# Nanobody variants against Pseudomonas valyl-tRNA synthetase

Target, Pseudomonas valyl-tRNA synthetase (possibly a single domain): MRKTWIALIPLVVAGIAHSAQAKELASNDQYMCSWGAGTAARAQELKLSGVSLYAARQKIQVYKFAKSWMRMMALGITEQTYDSPSRLKPTAVRQSFYEDCVRYKLARK

Starting nanobody, numbered sequentially along the chain: QLQLVESGGGLVQAGGSMRLSCAASRNIDDYSVGWHRQAPGKQRELVAKIMFFVILYADSVKGRFTISRDNTKNTVYLQMNSLKVEDTAVYYCAAEDEDTDELYWGQGTQVTVSS

Here is the predicted structure of the unmutated complex.
Amino acid sequence: MRKTWIALIPLVVAGIAHSAQAKELASNDQYMCSWGAGTAARAQELKLSGVSLYAARQKIQVYKFAKSWMRMMALGITEQTYDSPSRLKPTAVRQSFYEDCVRYKLARK
Amino acid sequence: QLQLVESGGGLVQAGGSMRLSCAASRNIDDYSVGWHRQAPGKQRELVAKIMFFVILYADSVKGRFTISRDNTKNTVYLQMNSLKVEDTAVYYCAAEDEDTDELYWGQGTQVTVSS
Repeated sequence: MRKTWIALIPLVVAGIAHSAQAKELASNDQYMCSWGAGTAARAQELKLSGVSLYAARQKIQVYKFAKSWMRMMALGITEQTYDSPSRLKPTAVRQSFYEDCVRYKLARK
Repeated sequence: QLQLVESGGGLVQAGGSMRLSCAASRNIDDYSVGWHRQAPGKQRELVAKIMFFVILYADSVKGRFTISRDNTKNTVYLQMNSLKVEDTAVYYCAAEDEDTDELYWGQGTQVTVSS
């Protein structure tokens, strides 16, 4: 019920309803992938700015997450980002994470 | 309703390796899964967790332990290498439903690392 911005993902009807629904990502999964991508982009921004992994983790520890798993996910994403040798811009990391997340979620549907 | 059963624990010498398995009674594709441990006199602590394709390790085990899952077998694994005496603990498998926050635990398996 929390802010799902209306992604325009209408089911196009006529003759493929079952298959089309199987390919759609649920709105809570869309939110999770966008949130995770934003977290990865923020971590990349900190990494490229020279912020240590320790300091980045400290910021996450003091942030108030809605649920405890979100803190663990943010820590995991941040460590992944710092472990990567990539120097890509944060926007590229956001897009790459989002695409990987969607692929992972659809493969399990 | 979800049952988790750990196996693979036992006695091992320091520097050795051991693999733990956790069998789930039903499909766990949509769960975050992981391992926790509790040493005598200490609080239970996270060892490793898989959330989607994102993995988190405790600092004390990073680089030595590897968590993985095989969803076709409803099984979670913990490969433990370069074991130390301080790794001695009861190891618990955990699965968490990400939507409901319901958390399921196994009964635990003892790992003892001798010097």

Every structure and outcome described here came from a model's prediction, and none was measured in an experiment.

## Trial 1: Ile55Leu

Ile55Leu left the nanobody about as likely to bind as the starting design, by the model, and was not kept. In CDR2, Ile55 had only grazed the target's Gly76 and Gln80. Leu55 made a backbone hydrogen bond to Gln80, while the neighbouring binder residue Val54 lost its contact with that glutamine, possibly an even trade.

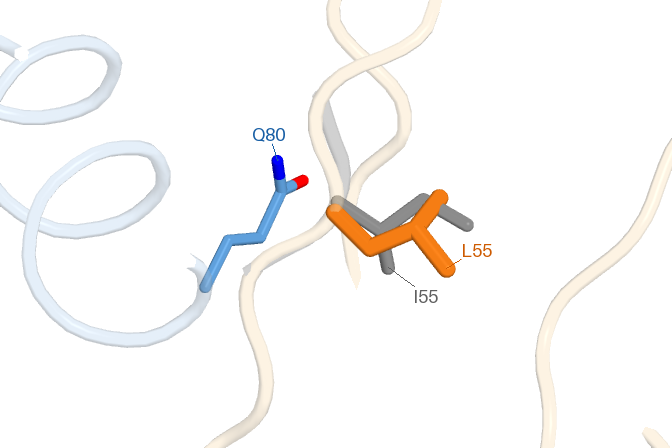
Ile55Leu beside Gln80, with the old side chain in gray, the new one in orange and the target in blue. Dashes in these pictures mark polar contacts in a single prediction; the description keeps to bonds found in a majority of the models.

## Trial 2: Tyr31Glu/Phe52Arg

Tyr31Glu/Phe52Arg was expected to reduce affinity sharply, and the model could not place the variant reliably. Tyr31 in CDR1 had made no consistent contact, but Phe52 in CDR2 had nestled among the target's Met32, Met73, Tyr104 and Lys105, its backbone hydrogen-bonded to Tyr104. A positive charge probably suited that largely nonpolar site poorly, although neither mutation was tested alone.

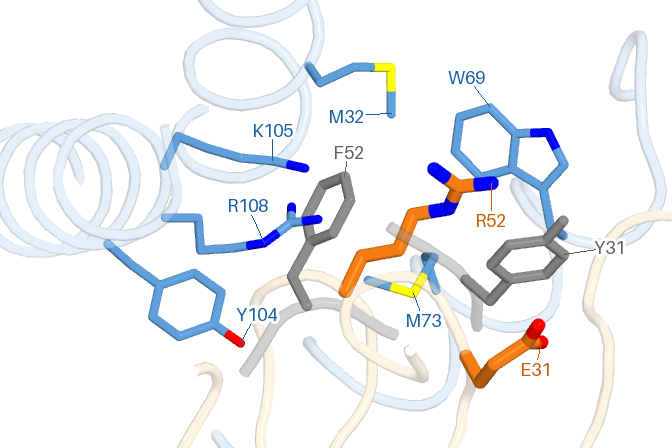
Tyr31Glu/Phe52Arg with the target's Met32, Trp69, Met73, Tyr104, Lys105 and Arg108.

## Trial 3: Phe53Val

With Phe53Val, predicted affinity was essentially unchanged, and the starting design stayed. The CDR2 phenylalanine had lain against the target's Phe97, Asp100, Cys101 and Tyr104, whereas valine reached only Phe97 and Tyr104. Elsewhere in the binder, Asn71 gained a hydrogen bond to Tyr104 and Val54 lost touch with target Gln80. An aromatic ring appeared dispensable here.

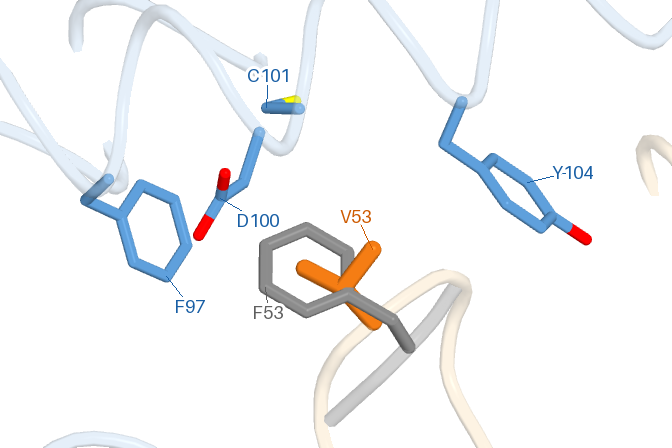
Phe53Val facing the target's Phe97, Asp100, Cys101 and Tyr104.

## Trial 4: Asp29Thr/Asp101Leu

Asp29Thr/Asp101Leu made binding far less likely, by the model. The binder's Asp29, in CDR1, had rested against target Arg108 and made a backbone hydrogen bond to it, while Asp101 in CDR3 had skimmed the target's Lys67 and Trp69. Removing acidic groups near basic residues may have hurt, but the variant gave no dependable structure in which to check.

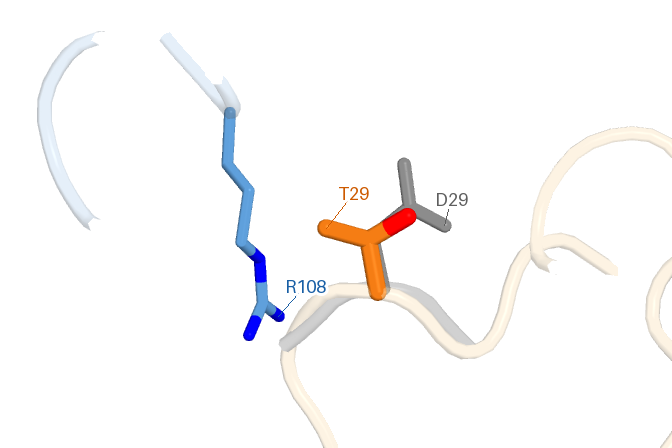
Asp29Thr near target Arg108, with the variant laid onto the earlier design's pose.

## Trial 5: Val54Ala/Leu56Phe

For Val54Ala/Leu56Phe, both in CDR2, a large loss of affinity was expected, and the binding geometry was uncertain. Val54 had fitted among the target's Met73, Gly76, Ile77, Gln80 and Phe97, and Leu56 had covered Met72, Leu75 and Gly76. Alanine may have left a gap, or phenylalanine may have fitted awkwardly; the pair did not separate these possibilities.

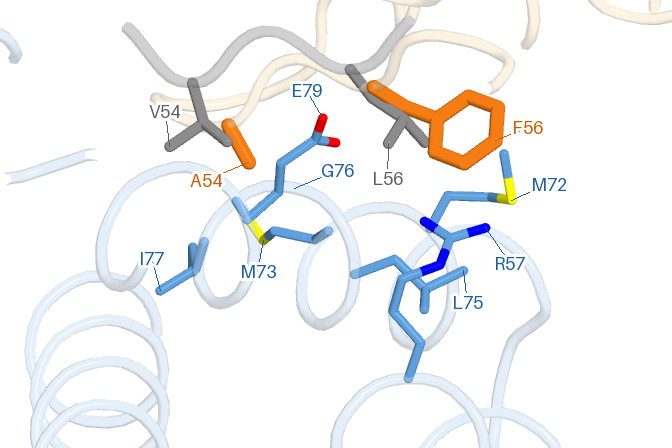
Val54Ala/Leu56Phe with the target's Arg57, Met72, Met73, Leu75, Gly76, Ile77 and Glu79.

## Trial 6: Asp29Gly/Asp101Phe

The Asp29Gly/Asp101Phe variant was much less likely to bind than the start, by the model, which found no convincing complex. Again the binder gave up the aspartates beside target Arg108 and near target Lys67 and Trp69. Lost charge, a looser CDR1 or added bulk in CDR3 could each have contributed.

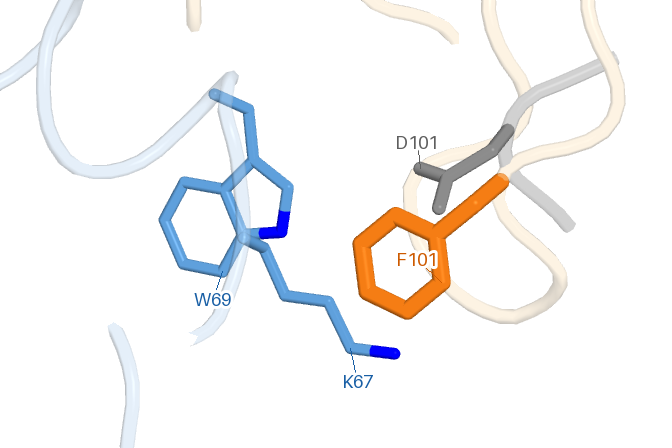
Asp101Phe beside the target's Lys67 and Trp69.

## Trial 7: Glu98Ile

Glu98Ile was expected to enhance affinity, and the variant became the best design so far. Glu98 in CDR3 had made only glancing contact with the target's Trp69 and Lys105. Isoleucine settled against target Met32 and Trp69, with a backbone hydrogen bond to the latter, and binder Met51 also reached Trp69. Closer contact around this tryptophan probably explained the gain. It came even though binder Val54 lost target Gln80 and binder Asp30 approached the like charge of the target's Asp29.

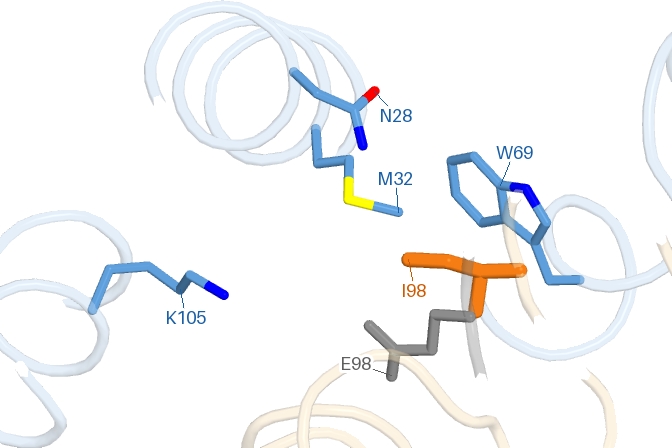
Glu98Ile among the target's Asn28, Met32, Trp69 and Lys105.

## Trial 8: Ile55Val/Asp101Glu

Adding Ile55Val/Asp101Glu made the Ile98 design more likely to bind, by the model, and both mutations were carried forward. Binder position 55 remained at the fringe of the target's Met72, Gly76 and Gln80. Where Asp101 had scarcely reached the target, Glu101 lay along Lys67 and hydrogen-bonded to the backbone and side chain of Ser68. Glutamate's extra length was a plausible cause, although a contribution from Val55 could not be excluded.

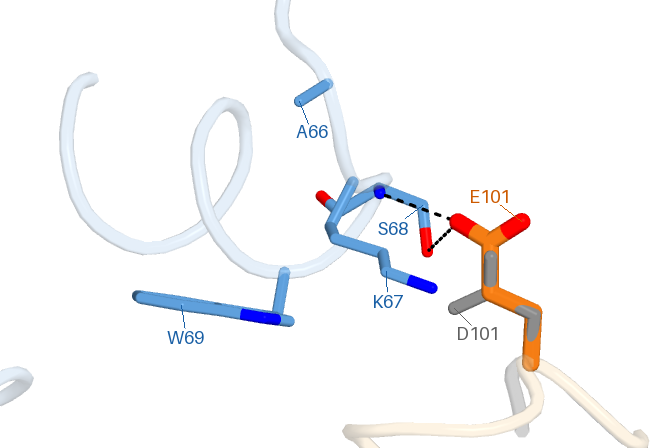
Asp101Glu with the target's Ala66, Lys67, Ser68 and Trp69.

## Trial 9: Ile98Glu

The reversion Ile98Glu was expected to reduce affinity, so isoleucine stayed. Glutamate made a backbone hydrogen bond to target Trp69 but gave up isoleucine's close fit against Met32 and Trp69. Binder Met51 lost Trp69 too, and a new contact between binder Leu46 and target Met72 apparently did not compensate. This supported the value of covering the tryptophan.

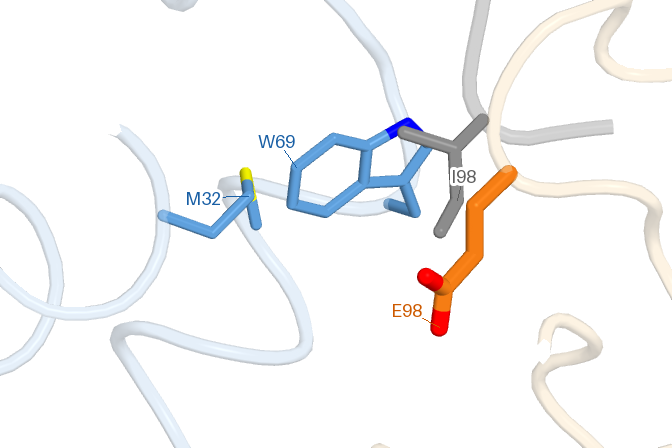
Ile98Glu next to the target's Met32 and Trp69.

## Trial 10: Ser32Arg/Phe53Gly

With Ser32Arg/Phe53Gly, the model rated binding far less likely and settled on no clear arrangement. Ser32 in CDR1 had lightly touched target Met72, and Phe53 had covered the target's Phe97, Asp100, Cys101 and Tyr104. Arginine may have crowded the interface, while glycine removed a whole side chain and may have loosened CDR2. Either could have been responsible.

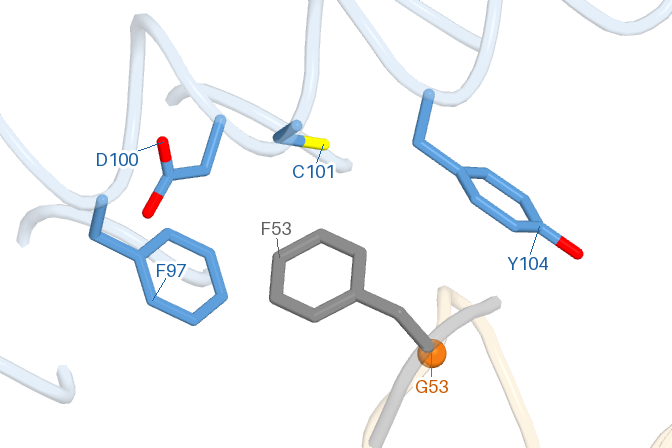
Phe53Gly laid onto the earlier design's pose, near the target's Phe97, Asp100, Cys101 and Tyr104.

## Trial 11: Asp29Ala/Phe53His

Asp29Ala/Phe53His had little effect on expected affinity and was not adopted. Ala29 lost the aspartate's salt bridge to target Arg108 but stayed against it and gained a backbone hydrogen bond to target Tyr104. His53 kept the phenylalanine's partners except Tyr104. Binder Met51 lost target Trp69, and CDR3 lost some hydrogen bonding to target Ser68. A charge at binder position 29 therefore seemed unnecessary in this setting.

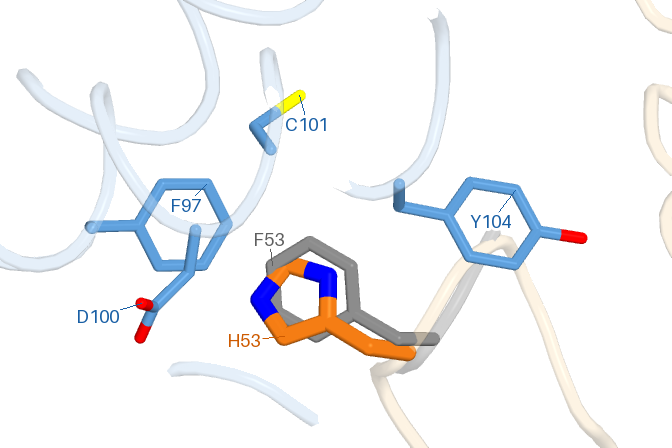
Phe53His with the target's Phe97, Asp100, Cys101 and Tyr104.

## Trial 12: Asp29Thr/Leu56Val

Asp29Thr/Leu56Val was less likely to bind than the best design so far, by the model. Thr29 touched target Arg108 without the salt bridge, and the shorter Val56 kept target Met72 but no longer reached Leu75. The binder's Lys49 and Met51 also came away from target Met72 and Trp69, respectively. Because the salt bridge had been expendable in trial 11, lost nonpolar contact was a reasonable explanation, though threonine itself may have been unfavourable.

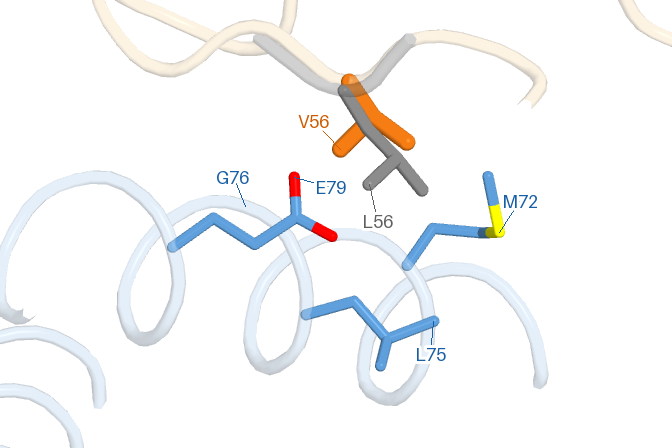
Leu56Val facing the target's Met72, Leu75, Gly76 and Glu79.

## Trial 13: Phe53Met

Phe53Met was expected neither to enhance nor to reduce affinity, and phenylalanine was retained. Methionine met the same target residues, Phe97, Asp100, Cys101 and Tyr104, suggesting that a flexible nonpolar chain could stand in for the ring. The binder's Lys62 came near the similarly charged target Arg57 at no evident net cost.

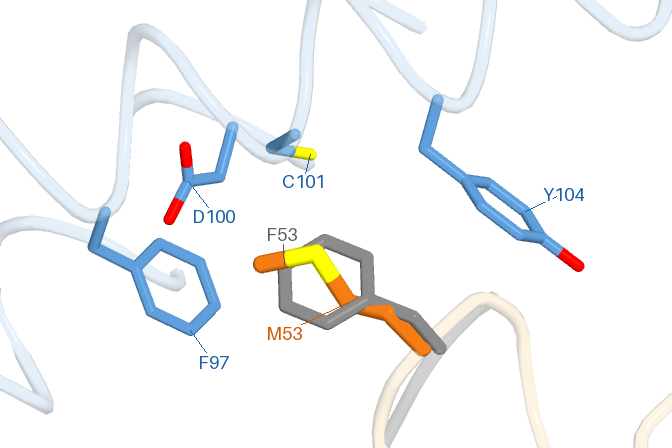
Phe53Met against the target's Phe97, Asp100, Cys101 and Tyr104.

## Trial 14: Ser32Ile/Phe52Met

Ser32Ile/Phe52Met was predicted to enhance affinity and became the best design so far. Serine had only brushed target Met72, whereas Ile32 pressed against both Trp69 and Met72. Met52 kept the target's Met73, Tyr104 and Lys105 and added Cys101, but lost Met32 and the backbone hydrogen bond to Tyr104. Fuller nonpolar coverage around Trp69, a more adaptable side chain at binder position 52, or both may have helped.

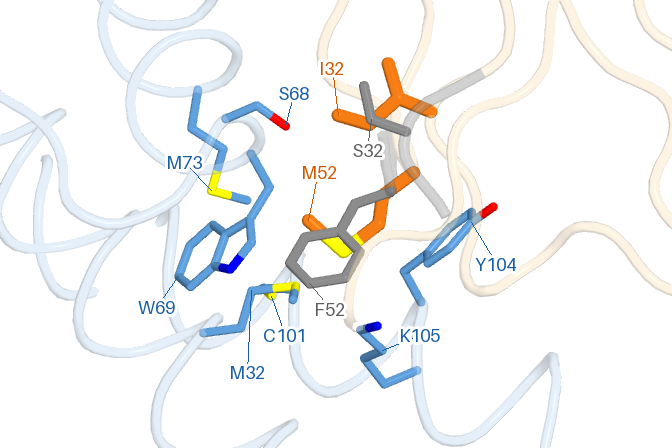
Ser32Ile/Phe52Met with the target's Met32, Ser68, Trp69, Met73, Cys101, Tyr104 and Lys105.

## Trial 15: Asp99Gln

After Asp99Gln, binding was about as likely as before, by the model, and the mutation was set aside. This CDR3 position hydrogen-bonded to target Lys67 through its backbone with either residue, which probably explained the tolerance. The binder's Met51 and Val54 lost contact with target Met32 and Met73, respectively, without an apparent penalty.

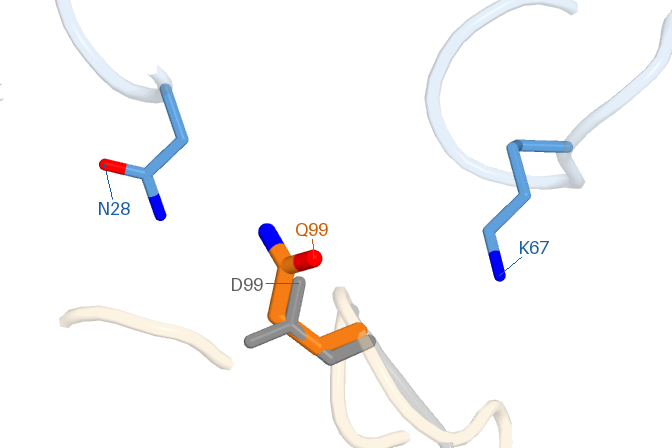
Asp99Gln near the target's Asn28 and Lys67.

## Trial 16: Leu56Tyr/Glu101Thr

Leu56Tyr/Glu101Thr left expected affinity level and was not carried forward. Tyr56 preserved leucine's contacts with the target's Met72, Leu75 and Gly76 and extended to Glu79. Thr101 lost glutamate's hold on target Lys67 and Ser68, and binder Asp99 lost its bond to Lys67. A gain in CDR2 may have offset a loss in CDR3, or neither change mattered much.

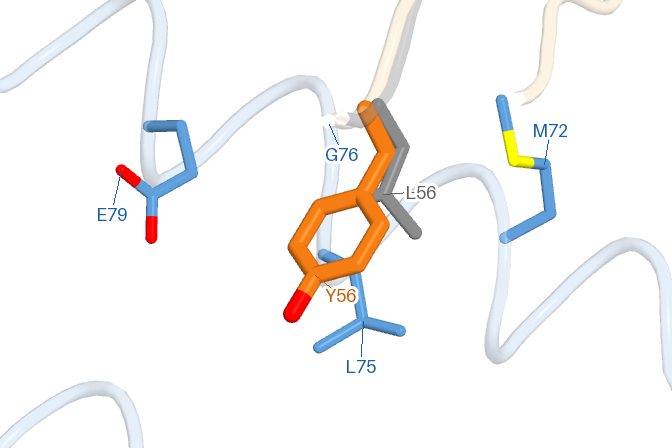
Leu56Tyr alongside the target's Met72, Leu75, Gly76 and Glu79.

## Trial 17: Glu96His/Ile98Asp

The CDR3 pair Glu96His/Ile98Asp was about equally likely to bind, by the model, and was not kept. His96 lost the hydrogen bond to target Ser68, but Asp98 supplied one and stayed against Trp69 while releasing Met32. Binder Asp30 gained a salt bridge to target Lys105, and binder Asp29 exchanged Arg108 for a backbone bond to Tyr104. The binder's Ile32 and Asp99 lost target Met72 and Lys67, respectively. Position 98 thus accepted an acid here, perhaps because contact with Trp69 survived.

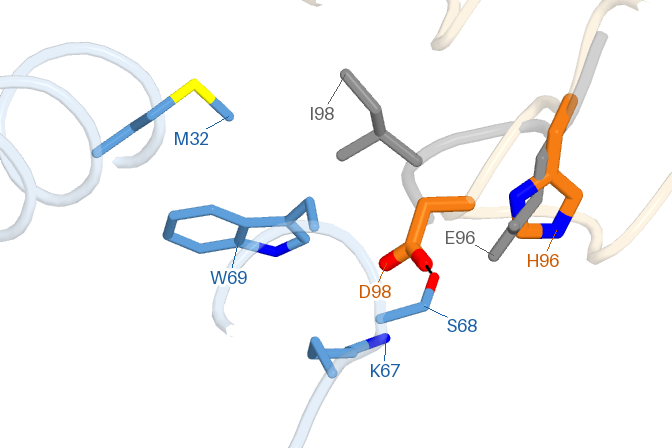
Glu96His/Ile98Asp with the target's Met32, Lys67, Ser68 and Trp69.

## Trial 18: Asp99Lys

Asp99Lys brought no clear change in predicted affinity, so aspartate remained. The backbone hydrogen bond to target Lys67 survived the charge reversal, although binder Val54 lost target Met73. As with glutamine, the side chain at this position seemed to matter little.

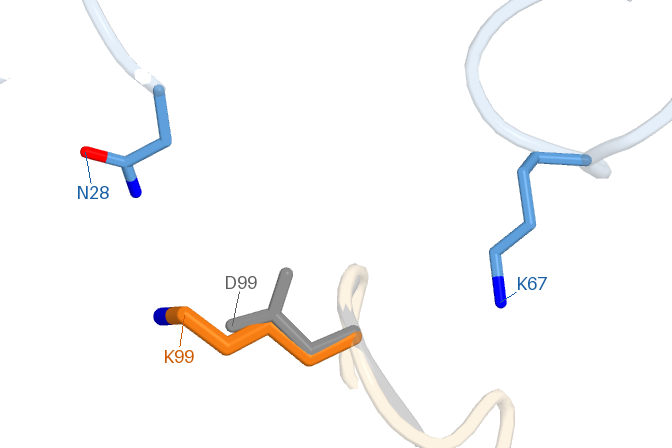
Asp99Lys beside the target's Asn28 and Lys67.

## Trial 19: Asp29His/Leu56Met

Asp29His/Leu56Met was expected to leave affinity much the same and was not adopted. His29 stayed against target Arg108 and added a backbone hydrogen bond to Tyr104, while Met56 kept target Met72 and Leu75 but lost Gly76. New polar links, from binder Asp30 to target Lys105 and from binder Val55 to target Gln80, may have balanced CDR2's reduced contact with the target's Met32 and Met73.

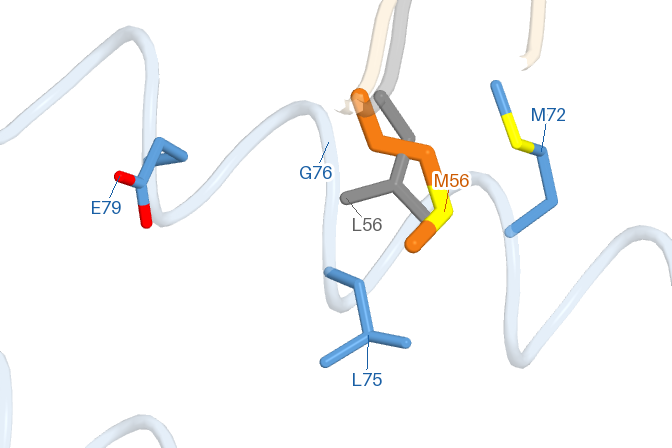
Leu56Met with the target's Met72, Leu75, Gly76 and Glu79.

## Ser32Ile/Phe52Met/Ile55Val/Glu98Ile/Asp101Glu

The best design overall was the one from trial 14. By the model, it was far more likely to bind than the start, and its interface was predicted with confidence.

Final sequence: QLQLVESGGGLVQAGGSMRLSCAASRNIDDYIVGWHRQAPGKQRELVAKIMMFVVLYADSVKGRFTISRDNTKNTVYLQMNSLKVEDTAVYYCAAEDIDTEELYWGQGTQVTVSS

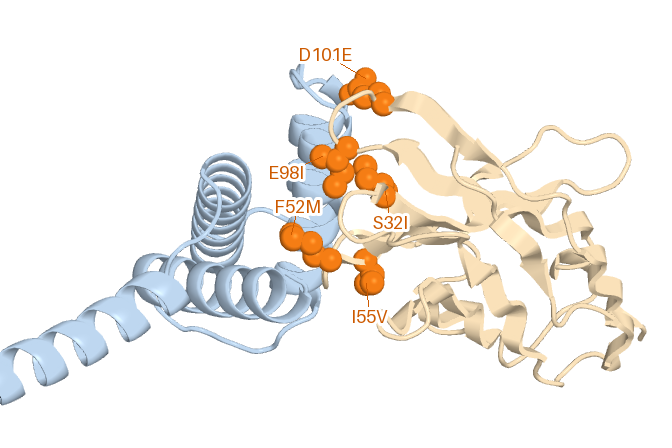
The whole final complex, with the target in pale blue, the binder in pale orange and side chains that differ from the start as orange spheres.

## What the predictions favoured

The predictions favoured nonpolar coverage of the target's helices, from Trp69, Met72 and Met73 across to Phe97, Cys101 and Tyr104. The binder's Met51, Met52, Phe53, Val54 and Leu56 supplied this core, and Ile32 and Ile98 extended it over Trp69. Only Ile98 was shown to help on its own, relative to glutamate. Binder position 53 accepted valine, methionine or, in a pair, histidine. At position 56, the tolerated side chains were long enough to reach target Leu75.

Polar contacts surrounded that core. The binder's Glu96 and Glu101 and the backbone of Asp99 engaged target Lys67 and Ser68, although the variants tried there often left the outcome unchanged. In the framework, Asp59 paired with target Arg57, Lys62 paired with target Glu79 and Asp83, and Asn71 bonded to target Tyr104; none of these was mutated.

The predictions argued against glutamate at binder position 98, arginine at 32 or 52, and shrinking the core to Gly53, Ala54 or Val56. They also disfavoured replacing the binder's Asp29 with threonine or glycine while putting a bulky nonpolar residue at 101. Apart from Glu98, each of these cautions came from paired mutations and applied most firmly to the combinations tried.